The target is a resolvase/invertase-type recombinase catalytic domain-containing protein from Nocardia farcinica: MTTAIGYIRQEHAGRDTDQLRALIEACAQRRGLDLAEIYIAELKEFMPLLVLLERMHTVHAQVVIAPTAEHIWSHRRAITEQAEMVIARPEQAWPHRHRWPLPDAVRTW

The starting binder is a nanobody (VHH) of 124 residues: QVQLVESGGGLVQAGGSLRLSCAASRRISSFKIMAWFRQAPGKEREFVAKIRIGDGSTTYGDSVKGRFTISRDKGKNTVYLQMDSLKPEDTAVYYCAATSENIEGYEAVIYDYWGQGTQVTVSS

A model of the two together, with the target as the first chain:
């Protein structure tokens, strides 16, 4: 069974942390994932991405699940270098080593 | 760097109309989604409308549905917000936003590019 870790940034959780946990848990269940833990990055956490990456390594997580985009989107490039990234609501996923579009200055259509 | 430039803001009486425009300052055809947000004083930034560039599909916030229309110019990377039946509660700074990412959602965080905003003031 593939191992997942949940990721919540407290700065985006408001008063609804239990609901956000439930979104992650339901998403892991729908996808048949073993949810090893949910990391909640507290407001005082200086480097939440680094902590997440370390916990991913410790539990051998192959998938990171965030409840909504605001918790994880700014970190998407670093996370997909290491794991599949999933957003629970609306449910969306990007594979391990997803190729993100290049930064704006060199893009042409 | 990509820049988004809003225009068309101003003062209008309740019941009136305005049309906002947003254009990339340089020619960029790679955007996937363009959107309008607004922020009234003392309030959080609110999603107004978005358009998916590839297929033209549109989505609206509940507070503006039926009154506002987002559209695009086929020949340009220009997006419009037609605002009809304006109310005093529509008074806000309106921001144009864009992302090159194919993602669903209404959160401001998914947008990489932002304009400086244009003031819309609706008087009673």
């Amino acid at each position: 069974m593939t191992t997942a870790i949940g990721y919540i940034r407290q700065e985006h959780a408001g008063r609804d942390t239990d609901q956000l946990r439930a979104l992650i848990e339901a998403c892991a269940q729908r996808r048949g994932l073993d949810l090893a833990e949910i990391y909640i990055a507290e407001l005082k956490e200086f480097m939440p991405l680094l902590v997440l990456l370390e916990r991913m390594h410790t539990v051998h997580a192959q998938v990171v699940i965030a409840p909504t985009a605001e918790h994880i989107w700014s970190h998407r490039r670093a996370i997909t270098e290491q794991a599949e990234m999933v957003i629970a609501r609306p449910e969306q996923a990007w594979p391990h080593r997803h190729r993100w579009p290049l930064p704006d200055a060199v893009r042409t259509w | 760097q990509v820049q988004l430039v809003e225009s068309g803001g101003g003062l209008v009486q309740a019941g009136g109309s305005l049309r906002l425009s947003c254009a990339a300052s340089r020619r960029i055809s790679s955007f996937k989604i363009m959107a309008w947000f607004r922020q009234a004083p003392g309030k959080e930034r609110e999603f107004v409308a978005k358009i998916r560039i590839g297929d033209g599909s549109t989505t609206y916030g509940d507070s503006v549905k039926g009154r506002f229309t987002i559209s695009r110019d086929k020949g340009k990377n220009t997006v419009y917000l037609q605002m009809d039946s304006l109310k005093p509660e529509d008074t806000a700074v309106y921001y144009c936003a864009a992302t090159s990412e194919n993602i669903e959602g209404y959160e401001a965080v998914i947008y990489d590019y932002w304009g400086q905003g244009t003031q819309v003031t609706v008087s009673s």

The site includes the target's helical residues A69, E70 and W73, its strand residues Q92 and W94, and a loop carrying W100, P101 and D104. The nanobody, numbered sequentially rather than by an antibody convention, meets it mainly through CDR3. Binder E101, I103, V109 and I110 gather around target W73, binder E101 and D112 form salt bridges with target R76, and binder E104 makes a backbone hydrogen bond to target Q92. Binder V2 and Y113 lie against target D104, and binder S29 against target W109. All structures here are predicted, and every statement about binding rests on a computed assessment of their interfaces rather than on measurement.

The first candidate makes two swaps in CDR3, G to F at position 105 and V to F at position 109. Predicted binding is greatly reduced relative to the start. Binder G105 has no stable partner, while V109 sits against target A69, E70 and W73. With both phenylalanines present, the binder cannot be placed reliably, so crowding by the rings is only a conjecture.

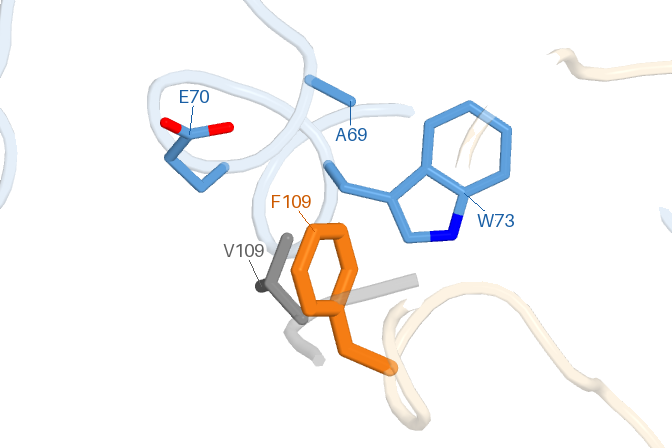
V to F at position 109 beside target A69, E70 and W73, with the old side chain gray, the new one orange and the target's residues blue. Here and below, any dashes link polar atoms that lie close in one sampled model; the text follows the consensus of the predictions, so the two can differ.

Combining E to D at position 104 with G to F at position 105 and V to F at position 109 is predicted to be damaging, though less severely. Aspartate shortens the binder side chain that lies against target Q92. Again no dependable pose emerges, which leaves the milder loss unexplained.

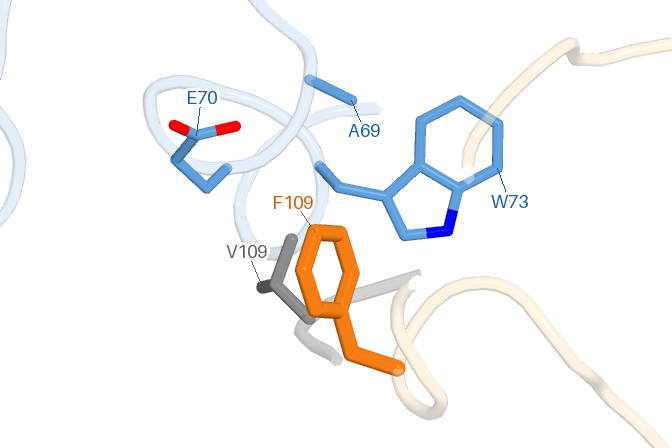
V to F at position 109 in this candidate, with target A69, E70 and W73.

A single CDR1 swap, S to R at position 30, leaves predicted binding unchanged. The serine only grazes target R107, whereas the arginine reaches target D104. An acidic neighbour should suit a positive side chain, but the contact brings no evident benefit, and the starting design remains the current lead.

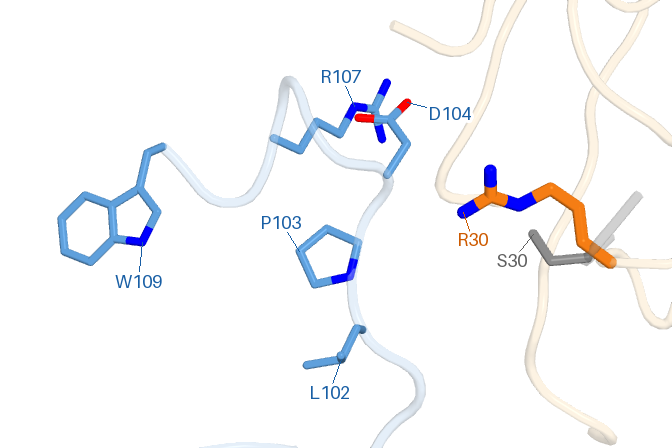
S to R at position 30, with target L102, P103, D104, R107 and W109.

The pairing of S to R at position 30 with E to D at position 104 is predicted to be tolerated, without gain. Binder R30 now has no lasting contact. Binder D104 keeps the backbone hydrogen bond to target Q92, while its packing moves from Q92 to target P90. Binder R26 also approaches the like charge of target R107. The candidate is not retained.

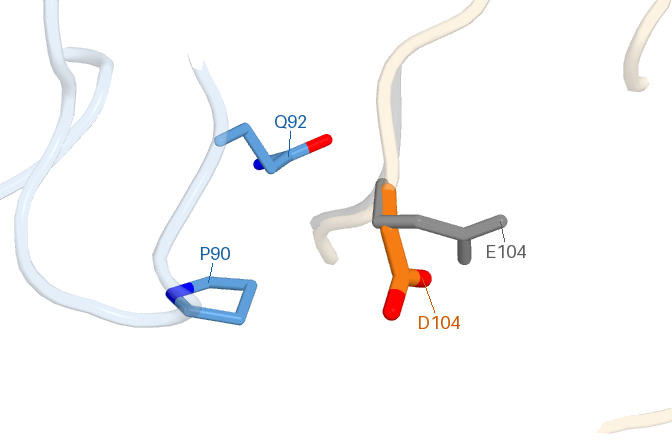
E to D at position 104, with target P90 and Q92.

With S to R at position 30 and S to L at position 100, predicted binding is improved. Binder S100 merely brushes target P101, but leucine rests against it, a nonpolar side chain on a nonpolar ring. Since R30 has no steady partner here and is neutral alone, the leucine is the likely source of the gain. This candidate becomes the current lead, carrying both swaps forward.

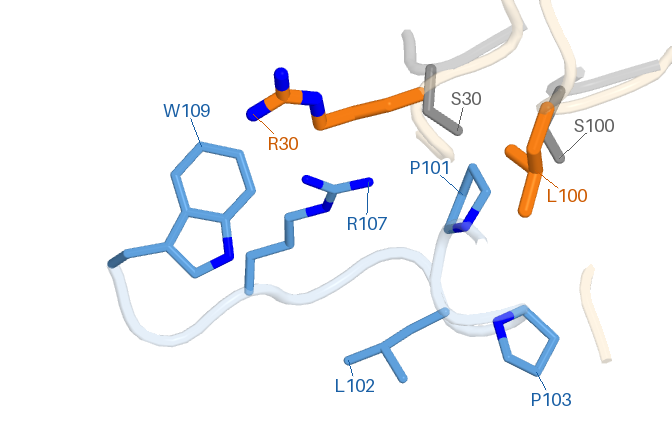
S to R at position 30 and S to L at position 100, with target P101, L102, P103, R107 and W109.

Swapping G to F at position 105 and I to A at position 110 leaves predicted binding essentially unchanged. Unlike the glycine, binder F105 lies in a hydrophobic patch formed by target A69, W73, I87, P90 and W94. Binder A110 preserves the contact with target W73, and binder N102 gains a backbone hydrogen bond to target Q92. Other changes may offset these gains: binder D112 loses its salt bridge, I103 leaves target W94, V109 leaves target E70, and binder E107 sits near the like charge of E70. The current lead stands.

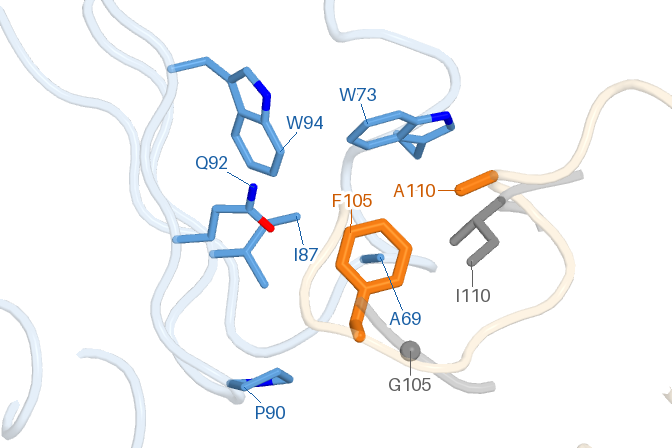
G to F at position 105 and I to A at position 110, with target A69, W73, I87, P90, Q92 and W94.

The next candidate carries S to I at position 29, L to I at position 100 and I to L at position 103, and is predicted to be severely damaging. In the current lead, binder S29 has no steady partner, L100 covers target P101, and I103 touches target W73 and W94. Altered branching may spoil the fit of the latter two side chains, but the pose is uncertain and no swap can be singled out.

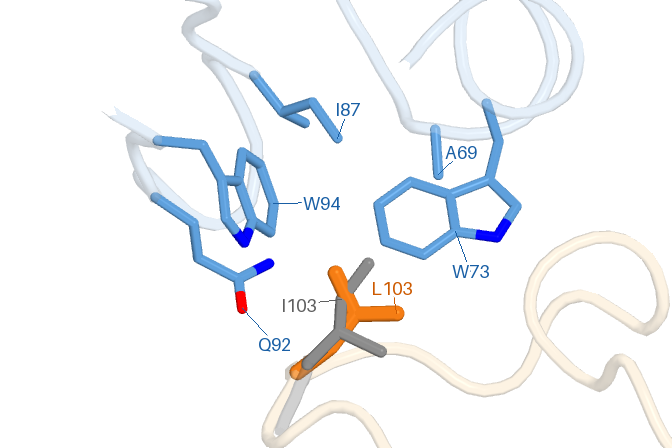
I to L at position 103, with target A69, W73, I87, Q92 and W94.

When E to D at position 104 accompanies G to F at position 105, predicted binding is sharply reduced. Binder F105 reaches target A69, I87, P90, Q92 and W94, though not W73. Binder D104 loses the backbone hydrogen bond and only skims target P90 and Q92. Binder E107 gains a hydrogen bond to the backbone of target A69, but exchanges its packing against target E70 for a close approach of like charges. Filling the hydrophobic patch is apparently insufficient when neighbouring interactions suffer.

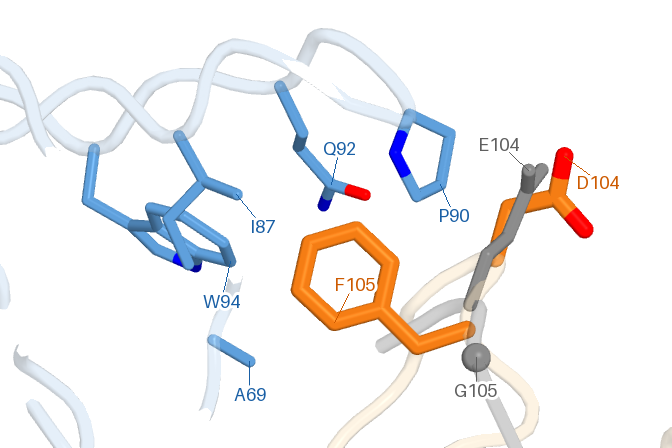
G to F at position 105 and E to D at position 104, with target A69, I87, P90, Q92 and W94.

Together, I to L at position 28, I to T at position 103 and D to T at position 112 are predicted to be highly damaging. Binder I28 has no regular contact to lose. Threonine offers target W73 and W94 less nonpolar surface at position 103, and at position 112 it removes the charge paired with target R76. These are possible costs only, as the candidate has no trustworthy pose.

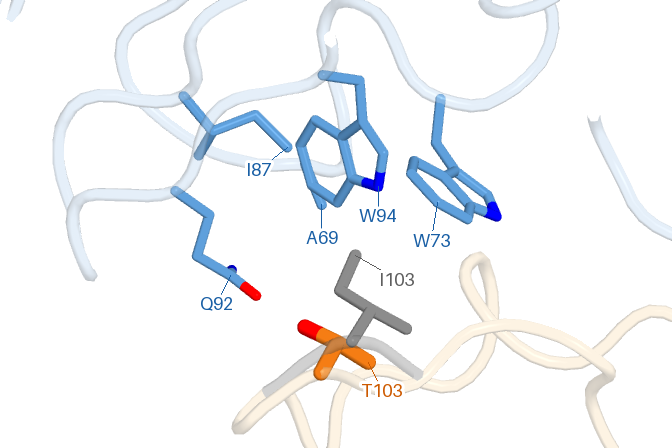
I to T at position 103, laid onto the earlier design's pose, with target A69, W73, I87, Q92 and W94.

On its own, D to Y at position 112 greatly reduces predicted binding. A bulky neutral ring replaces the binder's partner for target R76, and the complex is no longer modelled with confidence. Because the earlier F105 and A110 candidate loses this salt bridge at no net cost, poor accommodation of tyrosine may matter as well as the missing charge.

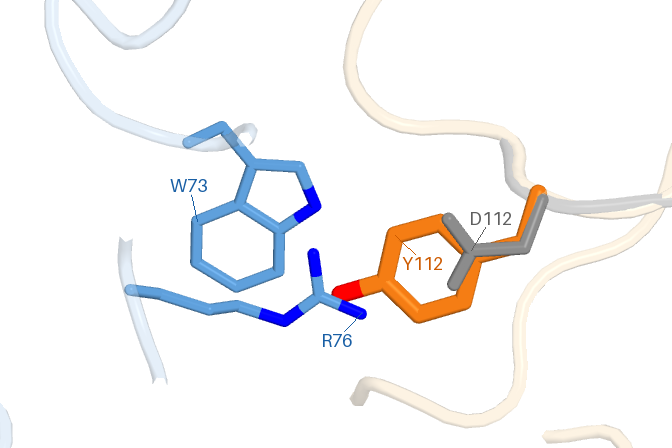
D to Y at position 112, laid onto the earlier design's pose, with target W73 and R76.

For E to D at position 104 with V to F at position 109, predicted binding is reduced. Binder D104 retains the backbone hydrogen bond to target Q92 and adds contact with target P90, while F109 meets target A69, E70 and W73 just as valine does. Binder N102 gains its backbone bond to Q92, and binder E107 comes away from E70. These contacts do not clearly account for the loss.

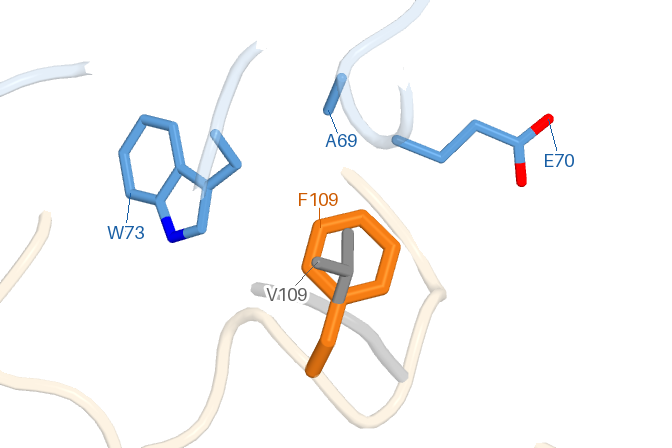
V to F at position 109, shown with target A69, E70 and W73.

Taken alone, V to F at position 109 is predicted to be damaging. The larger side chain finds no new partners, binder I110 loses contact with target W73, and binder E107 stops packing against target E70 while lying near its negative charge. In this setting the ring seems to disturb its neighbours, which could also explain the preceding result.

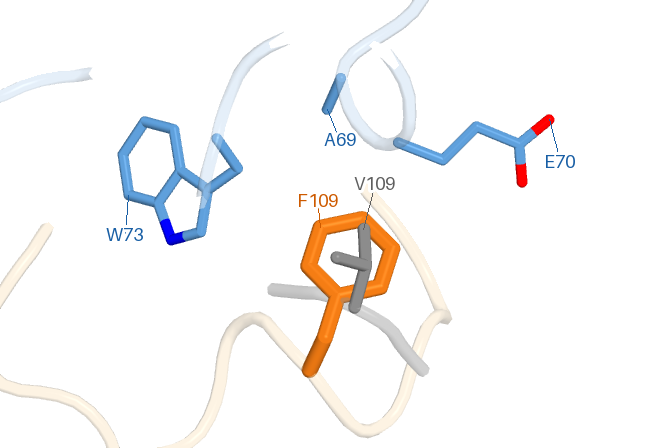
V to F at position 109 as a single swap, with target A69, E70 and W73.

A candidate joining G to F at position 105, V to F at position 109 and I to A at position 110 is predicted to be advantageous. The pose shifts, with binder F105 against target A69, W73, I87 and P90, F109 against target A69, E70 and W73, and A110 still on W73. Binder E101 gains hydrogen bonds to target W94 and H98, and N102 gains its backbone bond to target Q92. The binder gives up the contacts of I103 with target W94 and of E107 with target E70, along with the D112 salt bridge.

All three swaps enter the current lead. F109 is predicted to be damaging alone, yet advantageous when added to F105 and A110. One inference is that the small alanine leaves room for both rings to settle around target W73. The first candidate, with both rings and I110, fits this reading, although it also lacks R30 and L100.

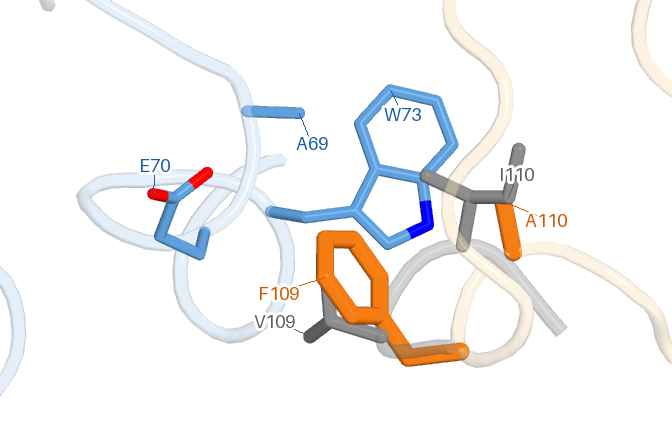
V to F at position 109 and I to A at position 110, with target A69, E70 and W73.

The swap of T to I at position 99 is predicted to be tolerated, with no improvement. Binder T99 has no steady contact, and isoleucine only just reaches target W73, while binder E101 loses its packing against that ring. The extra nonpolar surface appears to add little, and the threonine stays.

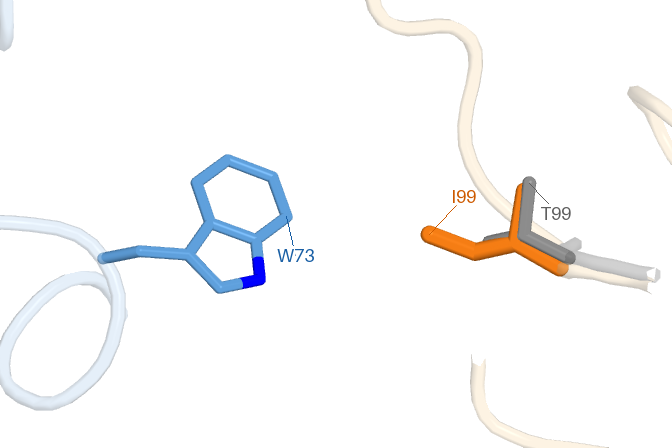
T to I at position 99, with target W73.

After a swap of Y to N at position 106, predicted binding is improved. Neither side chain makes a consistent contact with the target, so the contacts do not explain the gain. A smaller polar residue beside binder F105 might influence the shape of the loop, but this is speculation. The current lead now includes N106.

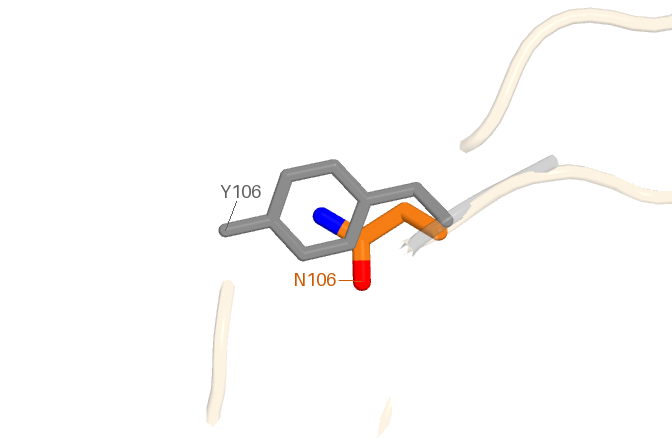
Y to N at position 106, with no target residue close enough to be drawn.

Introducing E to D at position 101 and F to L at position 105 is predicted to be strongly damaging, and leaves the binder's placement unresolved. Aspartate may be too short to keep the glutamate's hydrogen bonds to target W94 and H98, and leucine lacks the broad, flat face that phenylalanine presents to the hydrophobic patch. Either swap, or both, could be responsible.

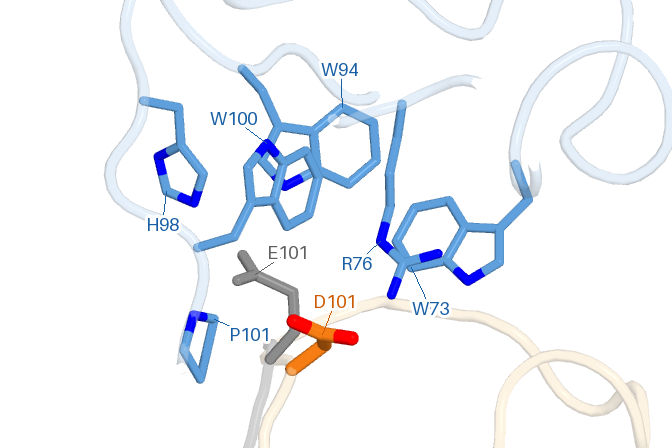
E to D at position 101, with target W73, R76, W94, H98, W100 and P101.

With N to K at position 102 and I to T at position 103, predicted binding is much reduced. In the current lead, binder N102 makes a backbone hydrogen bond to target Q92 and I103 leans on target W73. A new positive charge beside a less hydrophobic residue might unsettle this stretch, but there is no reliable pose from which to judge.

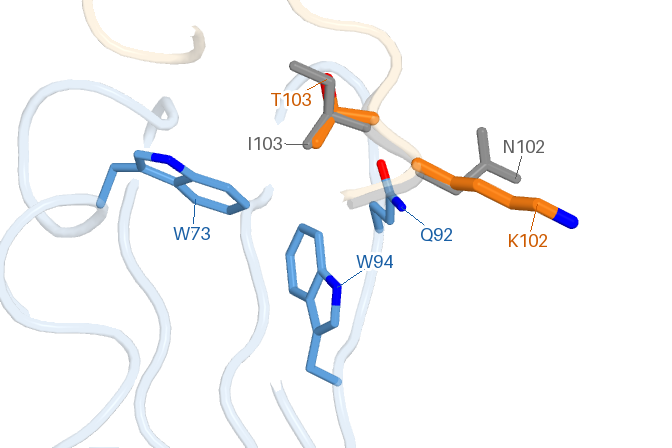
I to T at position 103 and N to K at position 102, with target W73, Q92 and W94.

Changing F to P at position 105 is predicted to be very damaging. The binder loses the aromatic ring that covers target A69, W73, I87 and P90, and no convincing complex is obtained. Proline also restricts the backbone, so lost packing and altered loop shape are both plausible causes.

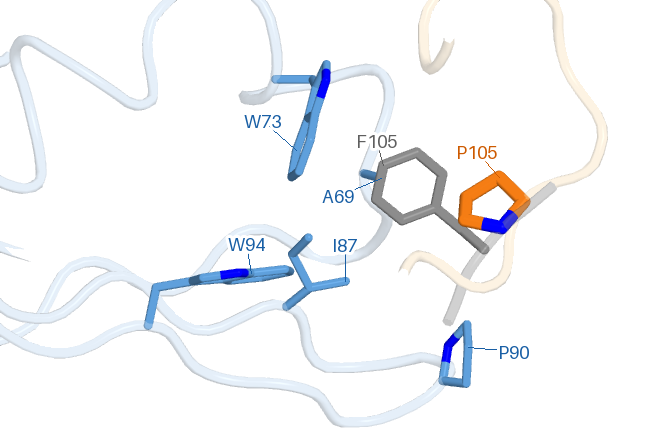
F to P at position 105, with target A69, W73, I87, P90 and W94.

A swap of F to K at position 109 reduces predicted binding steeply. Phenylalanine lies against target A69, E70 and W73, whereas lysine makes only glancing contact with target H12 and W73 and forms no salt bridge with E70. Binder E101 also slips off W73. This part of the helix appears to favor nonpolar packing over a complementary charge.

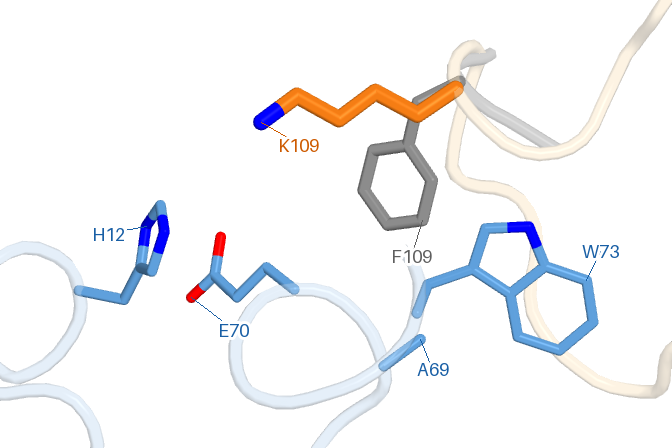
F to K at position 109, with target H12, A69, E70 and W73.

The best design overall is therefore the candidate that introduces N106, which also carries R30, L100, F105, F109 and A110. Its interface is modelled with confidence, and its predicted binding is greatly improved over the start.

Its sequence is: QVQLVESGGGLVQAGGSLRLSCAASRRISRFKIMAWFRQAPGKEREFVAKIRIGDGSTTYGDSVKGRFTISRDKGKNTVYLQMDSLKPEDTAVYYCAATLENIEFNEAFAYDYWGQGTQVTVSS

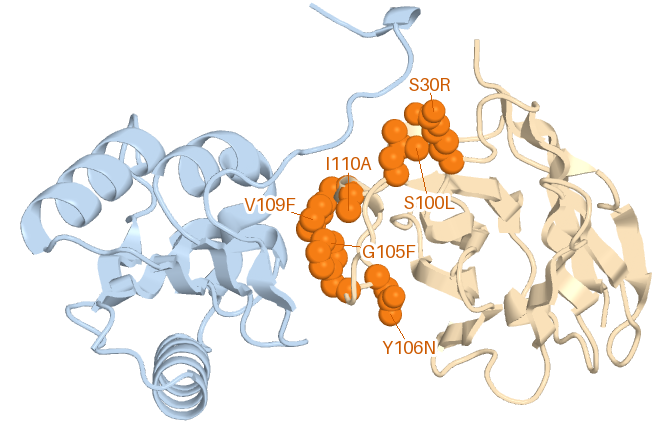
The whole final complex, with the target pale blue, the binder pale orange and the side chains that differ from the start as orange spheres.

For this target, the predictions favor a CDR3 that surrounds target W73 with nonpolar side chains of compatible size. On the binder, this means phenylalanine at position 105 reaching towards target I87 and P90, phenylalanine at 109 against the helix, and a small alanine at 110, adopted as a set. Binder I103 adds to the cover on W73, and L100 supplies a nonpolar partner for target P101. Around this core, the favored design has glutamate at 101 hydrogen bonding to target W94 and H98, backbone bonds from binder N102 and E104 to target Q92, and binder V2 and Y113 holding target D104. Asparagine is preferred to tyrosine at binder position 106, although neither makes steady contact.

The predictions argue against proline at binder position 105, lysine at 109, tyrosine at 112, and adding the phenylalanines while I110 remains. Shortening binder E101 or replacing N102 or I103 also looks risky, though that evidence comes only from combined swaps. The salt bridges to target R76 are absent from the best design, which suggests that a close collective fit around target W73 matters more to predicted binding than preserving those charge pairs.